Q: The target is an anti-sigma factor antagonist from Pseudomonadota, or possibly one domain of it: MNVKLTFKREDRDNQAVLLRVKGDVTIHTSPRLREELKPLFSASMKEVHVALDDVGFMDSSGIATLVEGLQWARMTGGHFVLSGLSENVRDVFELAKLDTVFDIEDSTA

The starting minibinder is: SSSSEISVLEILKEIAENLQRAAEELASDKSKNSKKTRRILRTLLIFNDGIQKAYEELAKQIEEEEKN

Computed backbone of the complex, before any changes:
């Protein structure tokens, strides 16, 4: 089974970074997401934005990784933003009120 | 650190409780039995189980760290 997850980092003005994620986030690929996400949280970083527009599937391991990202942002005083959730994931997030846990925006594309 | 891990535990617990509540509410509404509703319910239950397991695993790790 091909378990490739790929990433593109785009640095922004005002001490912000965008991480574009492509592929499926599963128990097999979420360690790669964690590896790419963790270094983005420094004391000078004010915003980390994870764009999930090209993520076709995400399971609970992906959500747990995003919770770690949220906590890392809280520890540095930065802002953690998600965008581009698939319809299936977004439906679950809305019903479970996870938009009160995560700051969720519309797609950046 | 142990403090950061405890905060993650609290967030995971909140998420698990919200997922469980949403699943119970959706399952109890017999008037909603479409394909989409069944897909959402299944996803809610799978996510809840996975988040609960993530919570238990991290809690166990923190407990082991406190013994050492």
């Amino acid at each position: 089974m091909n378990v490739k997850l790929t990433f593109k980092r785009e640095d922004r003005d005002n001490q912000a970074v965008l991480l574009r994620v492509k592929g499926d986030v599963t128990i097999h690929t979420s360690p790669r997401l964690r590896e790419e996400l963790k270094p983005l949280f420094s004391a000078s970083m004010k915003e980390v934005h994870v764009a999930l527009d090209d993520v076709g599937f995400m399971d609970s391991s992906g959500i747990a990784t995003l919770v770690e990202g949220l906590q890392w942002a809280r520890m540095t005083g930065g802002h953690f933003v998600l965008s581009g959730l698939s319809e299936n994931v977004r439906d679950v997030f809305e019903l479970a009120k996870l938009d009160t846990v995560f700051d969720i925006e519309d797609s950046t594309a | 650190s142990s403090s950061s891990e405890i905060s993650v535990l609290e967030i995971l617990k909140e998420i698990a409780e919200n997922l469980q509540r949403a699943a119970e509410e959706l399952a109890s509404d017999k008037s909603k039995n479409s394909k989409k509703t069944r897909r959402i319910l299944r996803t809610l239950l799978i996510f809840n189980d996975g988040i609960q397991k993530a919570y238990e695993e991290l809690a166990k790790q923190i407990e082991e760290e406190e013994k050492n």

A: Every structure and binding outcome here is computed, not measured.

Q: I'm tempted to skip K36N with F47K. The binder's K36 forms salt bridges with target E87 and D91, and its F47 rests on target D59, I63 and V92. Would I miss a better binder?

A: No, predicted binding falls sharply, and no reliable complex emerges. Asparagine gives up the charge pairing, while lysine brings a charge to a largely greasy patch. Either could be responsible.

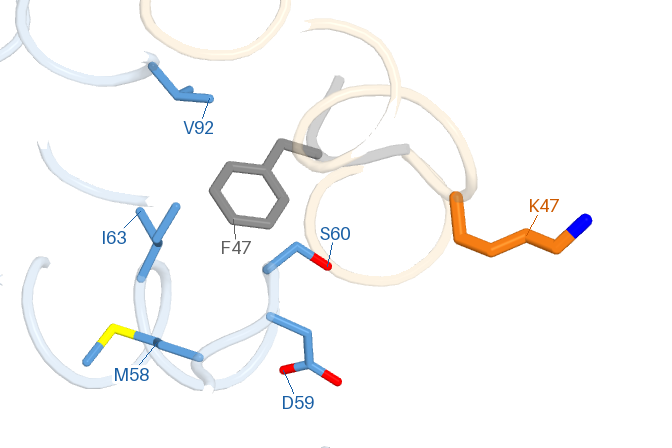
F47K laid onto the earlier pose near target D59, I63 and V92, with the old side chain gray, the new one orange and target residues blue. Each close-up shows one of several predicted models, with close polar atoms joined by dashes; some don't hold up in repeat predictions, and the text doesn't count them.

Q: Does L12Q with E14M favour or disfavour binding? The binder's L12 sits against target A64 and V67, while E14 only grazes target V101.

A: The pair is predicted to disfavour it strongly, leaving the binder's placement uncertain. A polar glutamine probably suits those nonpolar neighbours poorly, though methionine may contribute.

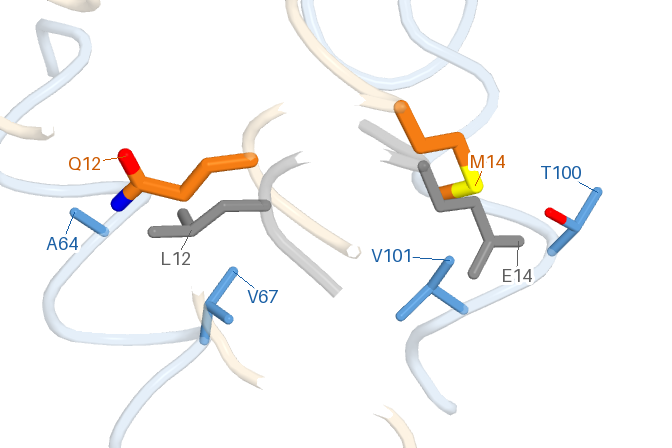
L12Q and E14M with target A64, V67, T100 and V101.

Q: Does K36N with I51Q retain, exceed or fall short of the starting design's binding? Besides binder K36's salt bridges, it changes I51, which touches target S60 and I63.

A: It falls far short in the prediction, with no dependable pose. K36N has now appeared in two losses, but never alone, and making position 51 polar could be costly in itself.

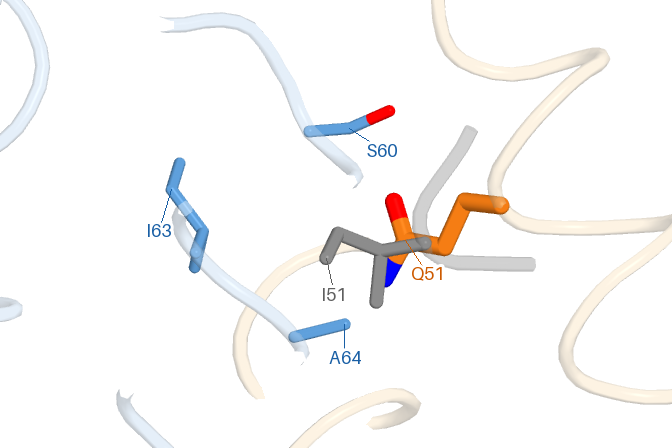
I51Q laid onto the earlier pose beside target S60, I63 and A64.

Q: How would the binder fare with S7N and I15E? Its S7 lies against target Q71, and its I15 against target L98.

A: Likely much worse, and its position on the target is unresolved. I suspect the glutamate, because burying a charge against leucine means shedding water with no opposite charge to compensate.

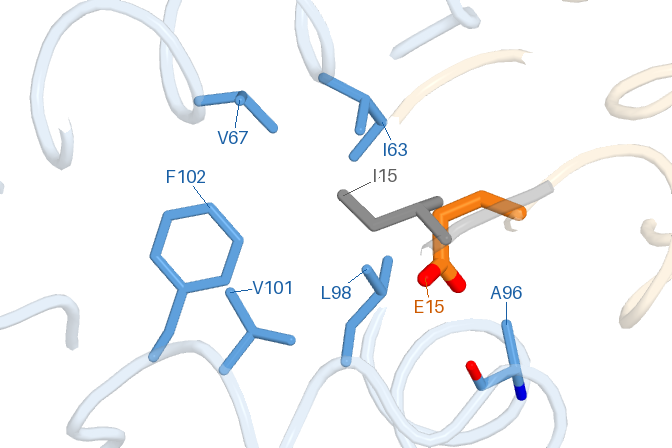
I15E among target V67, L98, V101 and F102.

Q: Is E14A with R39H an improvement? The binder's E14 just reaches target V101, and its R39 brushes target N88.

A: No, it is a large predicted regression, without a convincing complex. Such marginal contacts don't explain the result.

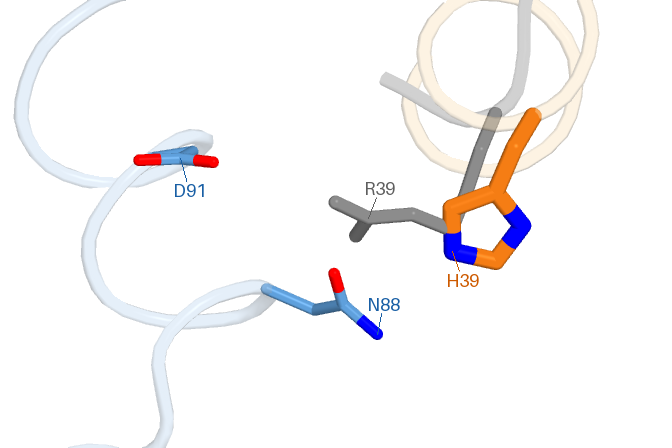
R39H near target N88 and D91.

Q: Do S7Y and L12V strengthen or weaken the complex? The binder's S7 meets target Q71, and L12 meets target A64 and V67.

A: They are predicted to weaken it greatly, and no clear binding arrangement appears. Valine has less reach than leucine and favours helices less, while tyrosine may crowd a spot that held a small serine.

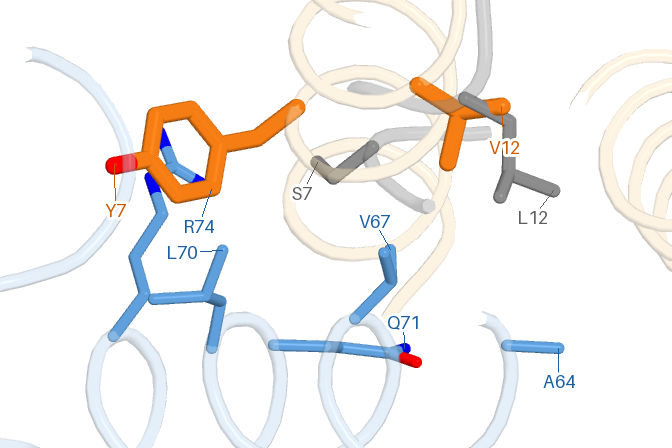
L12V and S7Y with target A64, V67, L70, Q71 and R74.

Q: Would I lose a better binder by passing over I15V with L44A? The binder's I15 contacts target L98, and L44 contacts target V92.

A: No, expected binding drops steeply and the pose is uncertain. Both swaps stay nonpolar but remove carbon, suggesting that greasy side chains here also need enough bulk to reach the target.

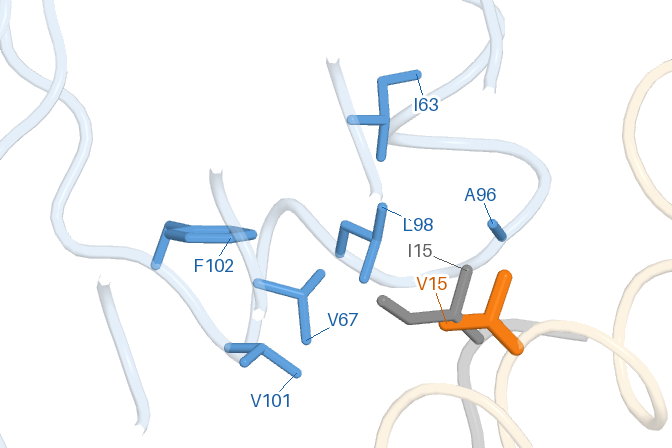
I15V with target I63, V67, L98 and F102.

Q: What does E14D with R39P do for binding? These binder positions only skim target V101 and N88, respectively.

A: It heavily disfavours predicted binding, with no trustworthy pose. The contacts say little, but proline lacks the backbone NH a helix needs and may disrupt the binder's second helix. Aspartate is also a weak helix former.

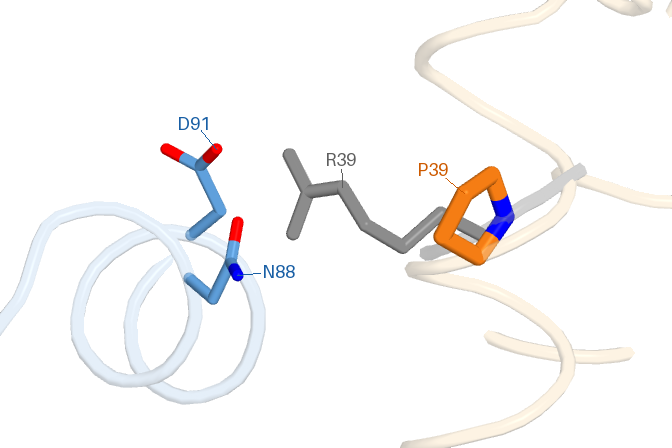
R39P beside target N88 and D91.

Q: How does L19F with T43H measure up to the starting design? The binder's L19 leans on target A96, and T43 on target V92.

A: Its predicted binding falls short, and the complex cannot be placed reliably. Both swaps introduce rigid rings, which may fit poorly against these small nonpolar residues.

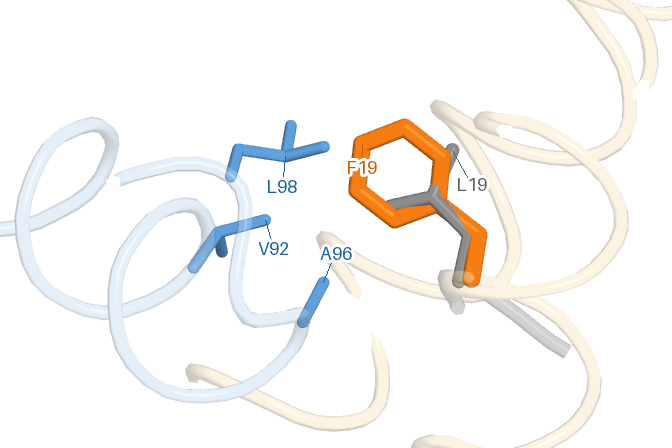
L19F near target V92, A96 and L98.

Q: Suppose the binder carries S7D and V8K, replacing two residues that lie against target Q71. How does it fare?

A: Likely better, so this becomes the working design. The binder's K8 forms a salt bridge with target E68, while D7 scarcely touches Q71. Binder I11 gains target L70 and R74, and I15 gains target F102, though L12 loses target A64. The charge pair and the extra packing plausibly help, but the two swaps can't be separated.

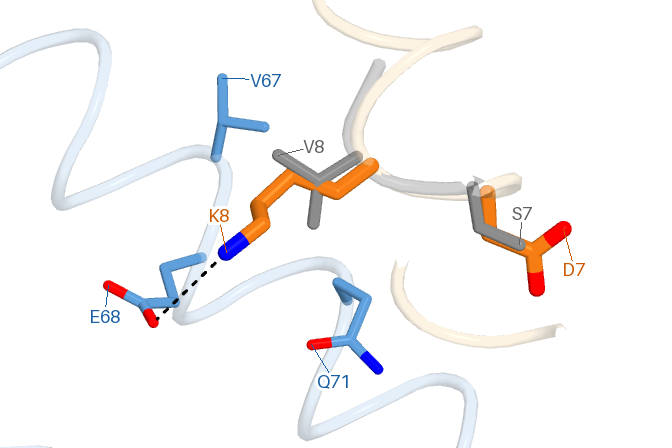
V8K and S7D with target V67, E68 and Q71.

Q: Does K8E with L19I improve on that? The binder's K8 pairs with target E68, and L19 touches target A96.

A: No, predicted binding regresses badly. Binder I19 still touches A96, but E8 puts a negative charge next to the target's negative E68. Binder I11 also loses target R74, and I15 loses target F102. Repulsion is the likeliest cause, although L19I may add to it.

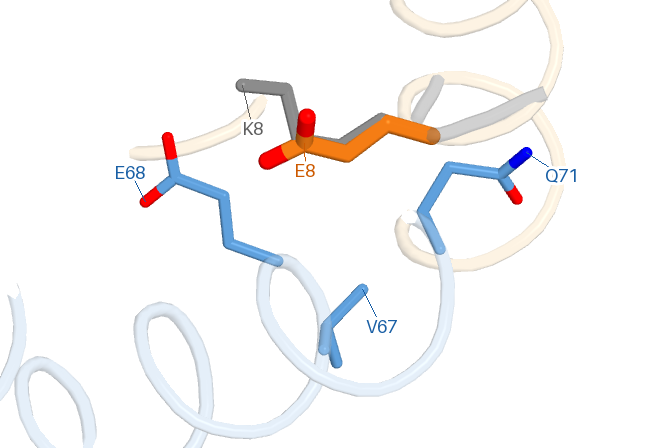
K8E beside target V67, E68 and Q71.

Q: Is the complex stronger or weaker with I11M and I51M? The binder's I11 nestles against target V67, L70 and R74, and I51 against target S60 and I63.

A: Much weaker, by prediction, with no settled pose. Methionine is hydrophobic too, but unbranched and flexible, so one or both sites may depend on isoleucine's compact shape.

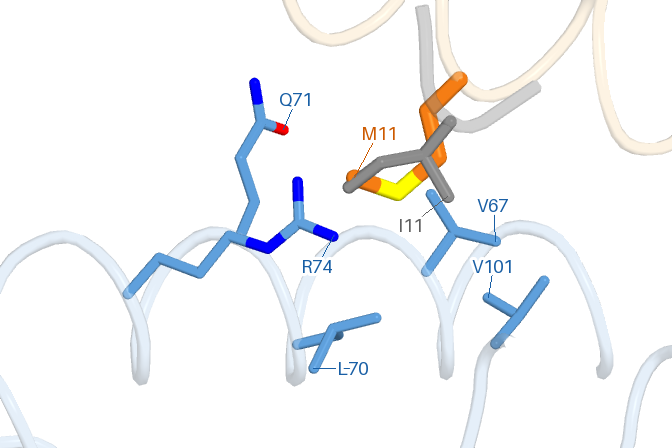
I11M among target V67, L70, Q71, R74 and V101.

Q: I'm inclined to leave out K8H with F47Y. The binder's K8 has its salt bridge to target E68, and F47 covers target D59, I63 and V92. Would I miss a better binder?

A: Yes, it is predicted to bind better and becomes the working design. The binder's Y47 keeps those contacts, adds target M58 and S60, and hydrogen-bonds to the M58 backbone. H8 trades the salt bridge for contact with target Q71, which also gains a hydrogen bond to binder S4's backbone. Binder R39 loses a hydrogen bond to target N88, and I51 loses target S60. Tyrosine probably helps by keeping the ring and adding a hydroxyl, though H8 may share the credit. The salt bridge appears dispensable.

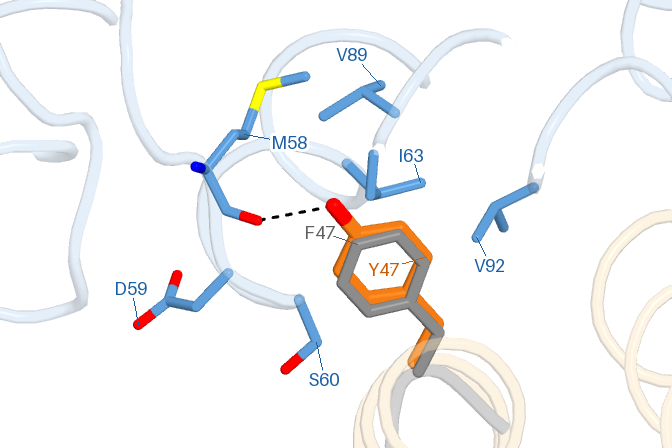
F47Y with target M58, D59, S60, I63 and V92.

Q: Do L26D and I51L favour or disfavour binding? The binder's L26 is at the very edge of target L95, and I51 now rests on target I63 and A64.

A: They strongly disfavour it in the prediction, and no credible complex forms. Leucine matches isoleucine's size but branches differently, which may spoil the fit. Aspartate could instead be unsettling the binder's first helix.

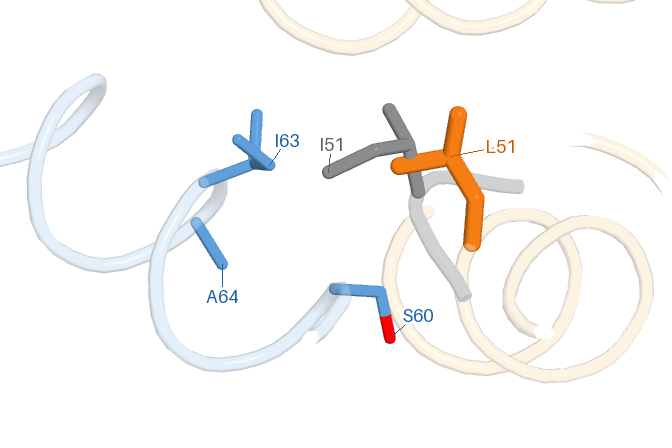
I51L laid onto the earlier pose near target S60, I63 and A64.

Q: Where does L26F with Y47V stand against the working design? The binder's L26 grazes target L95, while Y47 spans target M58, D59, S60, I63 and V92 and bonds to M58's backbone.

A: Far short of it in expected binding, with the pose in doubt. Valine can supply neither the ring's broad surface nor its hydrogen bond. Together with the F47K design, this suggests position 47 needs an aromatic, though both losses involve a second swap.

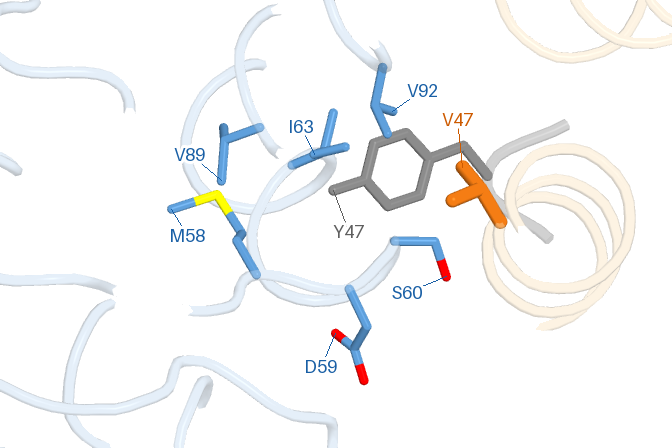
Y47V with target M58, D59, S60, I63 and V92.

Q: How would I11Y with I15Y fare? The binder's I11 touches target V67, L70, Q71 and R74, and I15 touches target L98, V101 and F102.

A: Likely far worse, without a well-defined complex. Both isoleucines are already closely surrounded, so there may be no room for larger rings with polar tips.

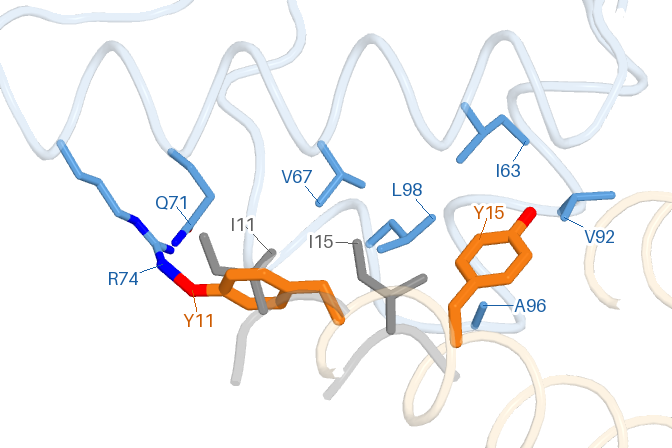
I15Y and I11Y with target V67, Q71, R74 and L98.

Q: Is N18R with T43L an improvement? The binder's N18 lies against target A96, while T43 hydrogen-bonds to target N88 and touches V92.

A: Yes, a predicted improvement, and both swaps enter the working design. The binder's R18 stretches across target A96, L98 and V101, hydrogen-bonding to T100 and the K97 backbone. L43 gives up the hydrogen bond but sits snugly against N88 and V92. Binder I15 gains target V67 and I40 gains N88, while E14 loses V101 and L19 loses A96. Arginine's reach and leucine's greasy, helix-friendly side chain could each help.

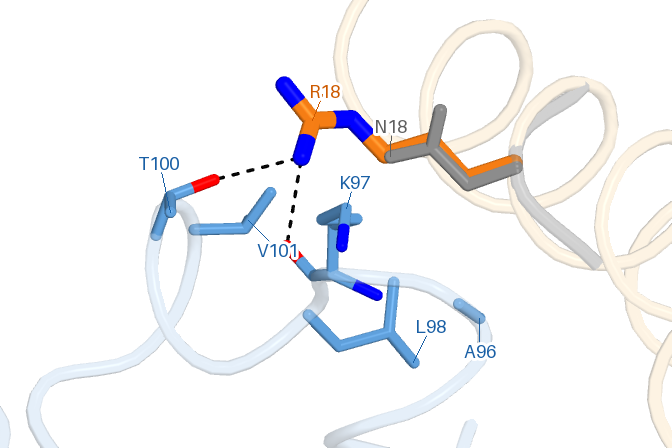
N18R with target A96, K97, L98, T100 and V101.

Q: Would L44W and I51W strengthen or weaken the complex? The binder's L44 meets target V92, and I51 meets target I63 and A64.

A: They are expected to weaken it severely, leaving no reliable pose. Tryptophan is the largest side chain, and two of them may hold the binder's second helix off the target.

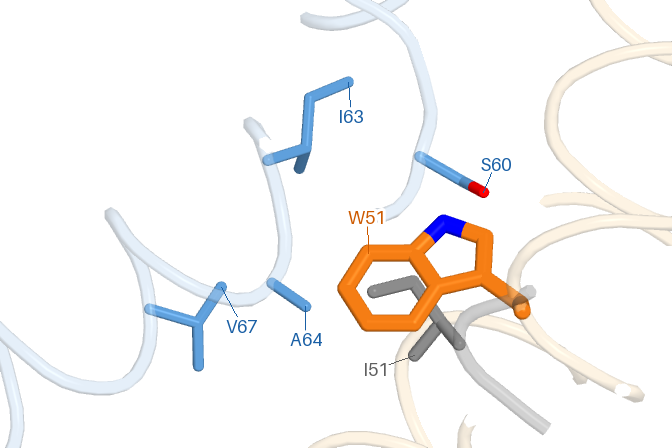
I51W beside target S60, I63, A64 and V67.

Q: If I drop G50L with I51V, do I overlook a better binder? The binder's G50 hardly reaches target S60, and I51 sits on target I63 and A64.

A: No, modelled binding declines sharply, and the binder's placement is unclear. Leucine may crowd S60 where glycine left room, and the shorter valine may leave a gap at I63.

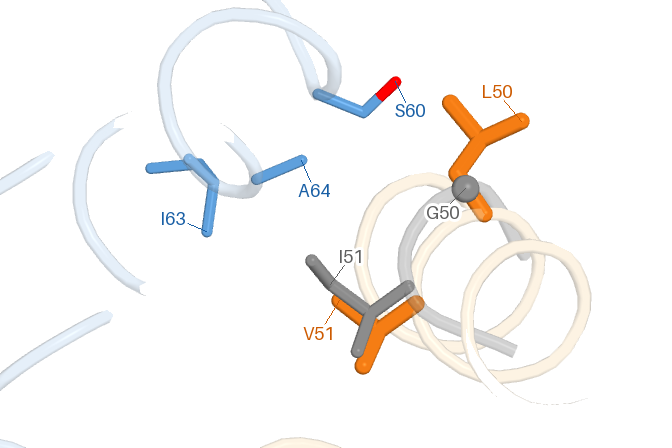
I51V and G50L near target S60, I63 and A64.

Q: Which design is best overall?

A: The one carrying S7D, V8H, N18R, T43L and F47Y. It is predicted to bind far better than the start, and its modelled interface is confident. Its sequence is: SSSSEIDHLEILKEIAERLQRAAEELASDKSKNSKKTRRILRLLLIYNDGIQKAYEELAKQIEEEEKN

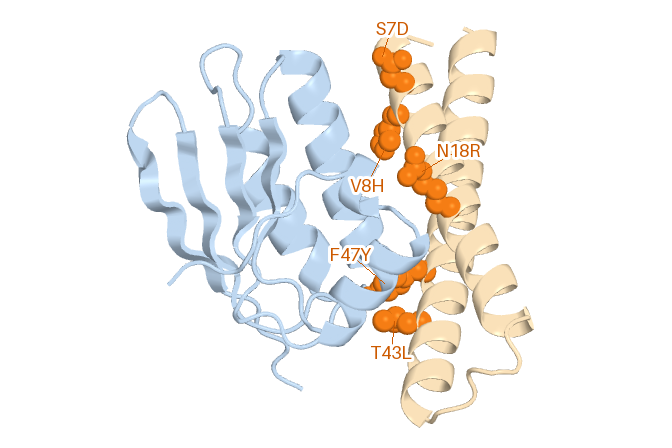
The whole final complex, with the target pale blue, the binder pale orange and side chains that differ from the start as orange spheres.

Q: What does this target want from a binder?

A: The predictions favour two helices presenting well-fitted, medium-sized hydrophobic side chains. On the first, binder I11, L12 and I15 gather around target V67, with I15 also reaching L98, V101 and F102. On the second, L43 and L44 cover target V92, and I51 covers I63 and A64. Binder position 47 is best served by an aromatic, particularly a tyrosine that can bond to the target's M58 backbone.

Around that core, the predictions favour polar residues with partners: binder R18 along the target loop near K97 and T100, K36 opposite target E87 and D91, and histidine or lysine at position 8, near target Q71 and E68.

They argue against an acid facing target E68, charges in the hydrophobic core, proline within a helix, and shrinking or enlarging the residues at binder positions 11, 12, 15, 44 and 51. Every design that replaces I51 fares far worse, even with leucine or valine. Because all the swaps come in pairs, each single-position preference remains an inference.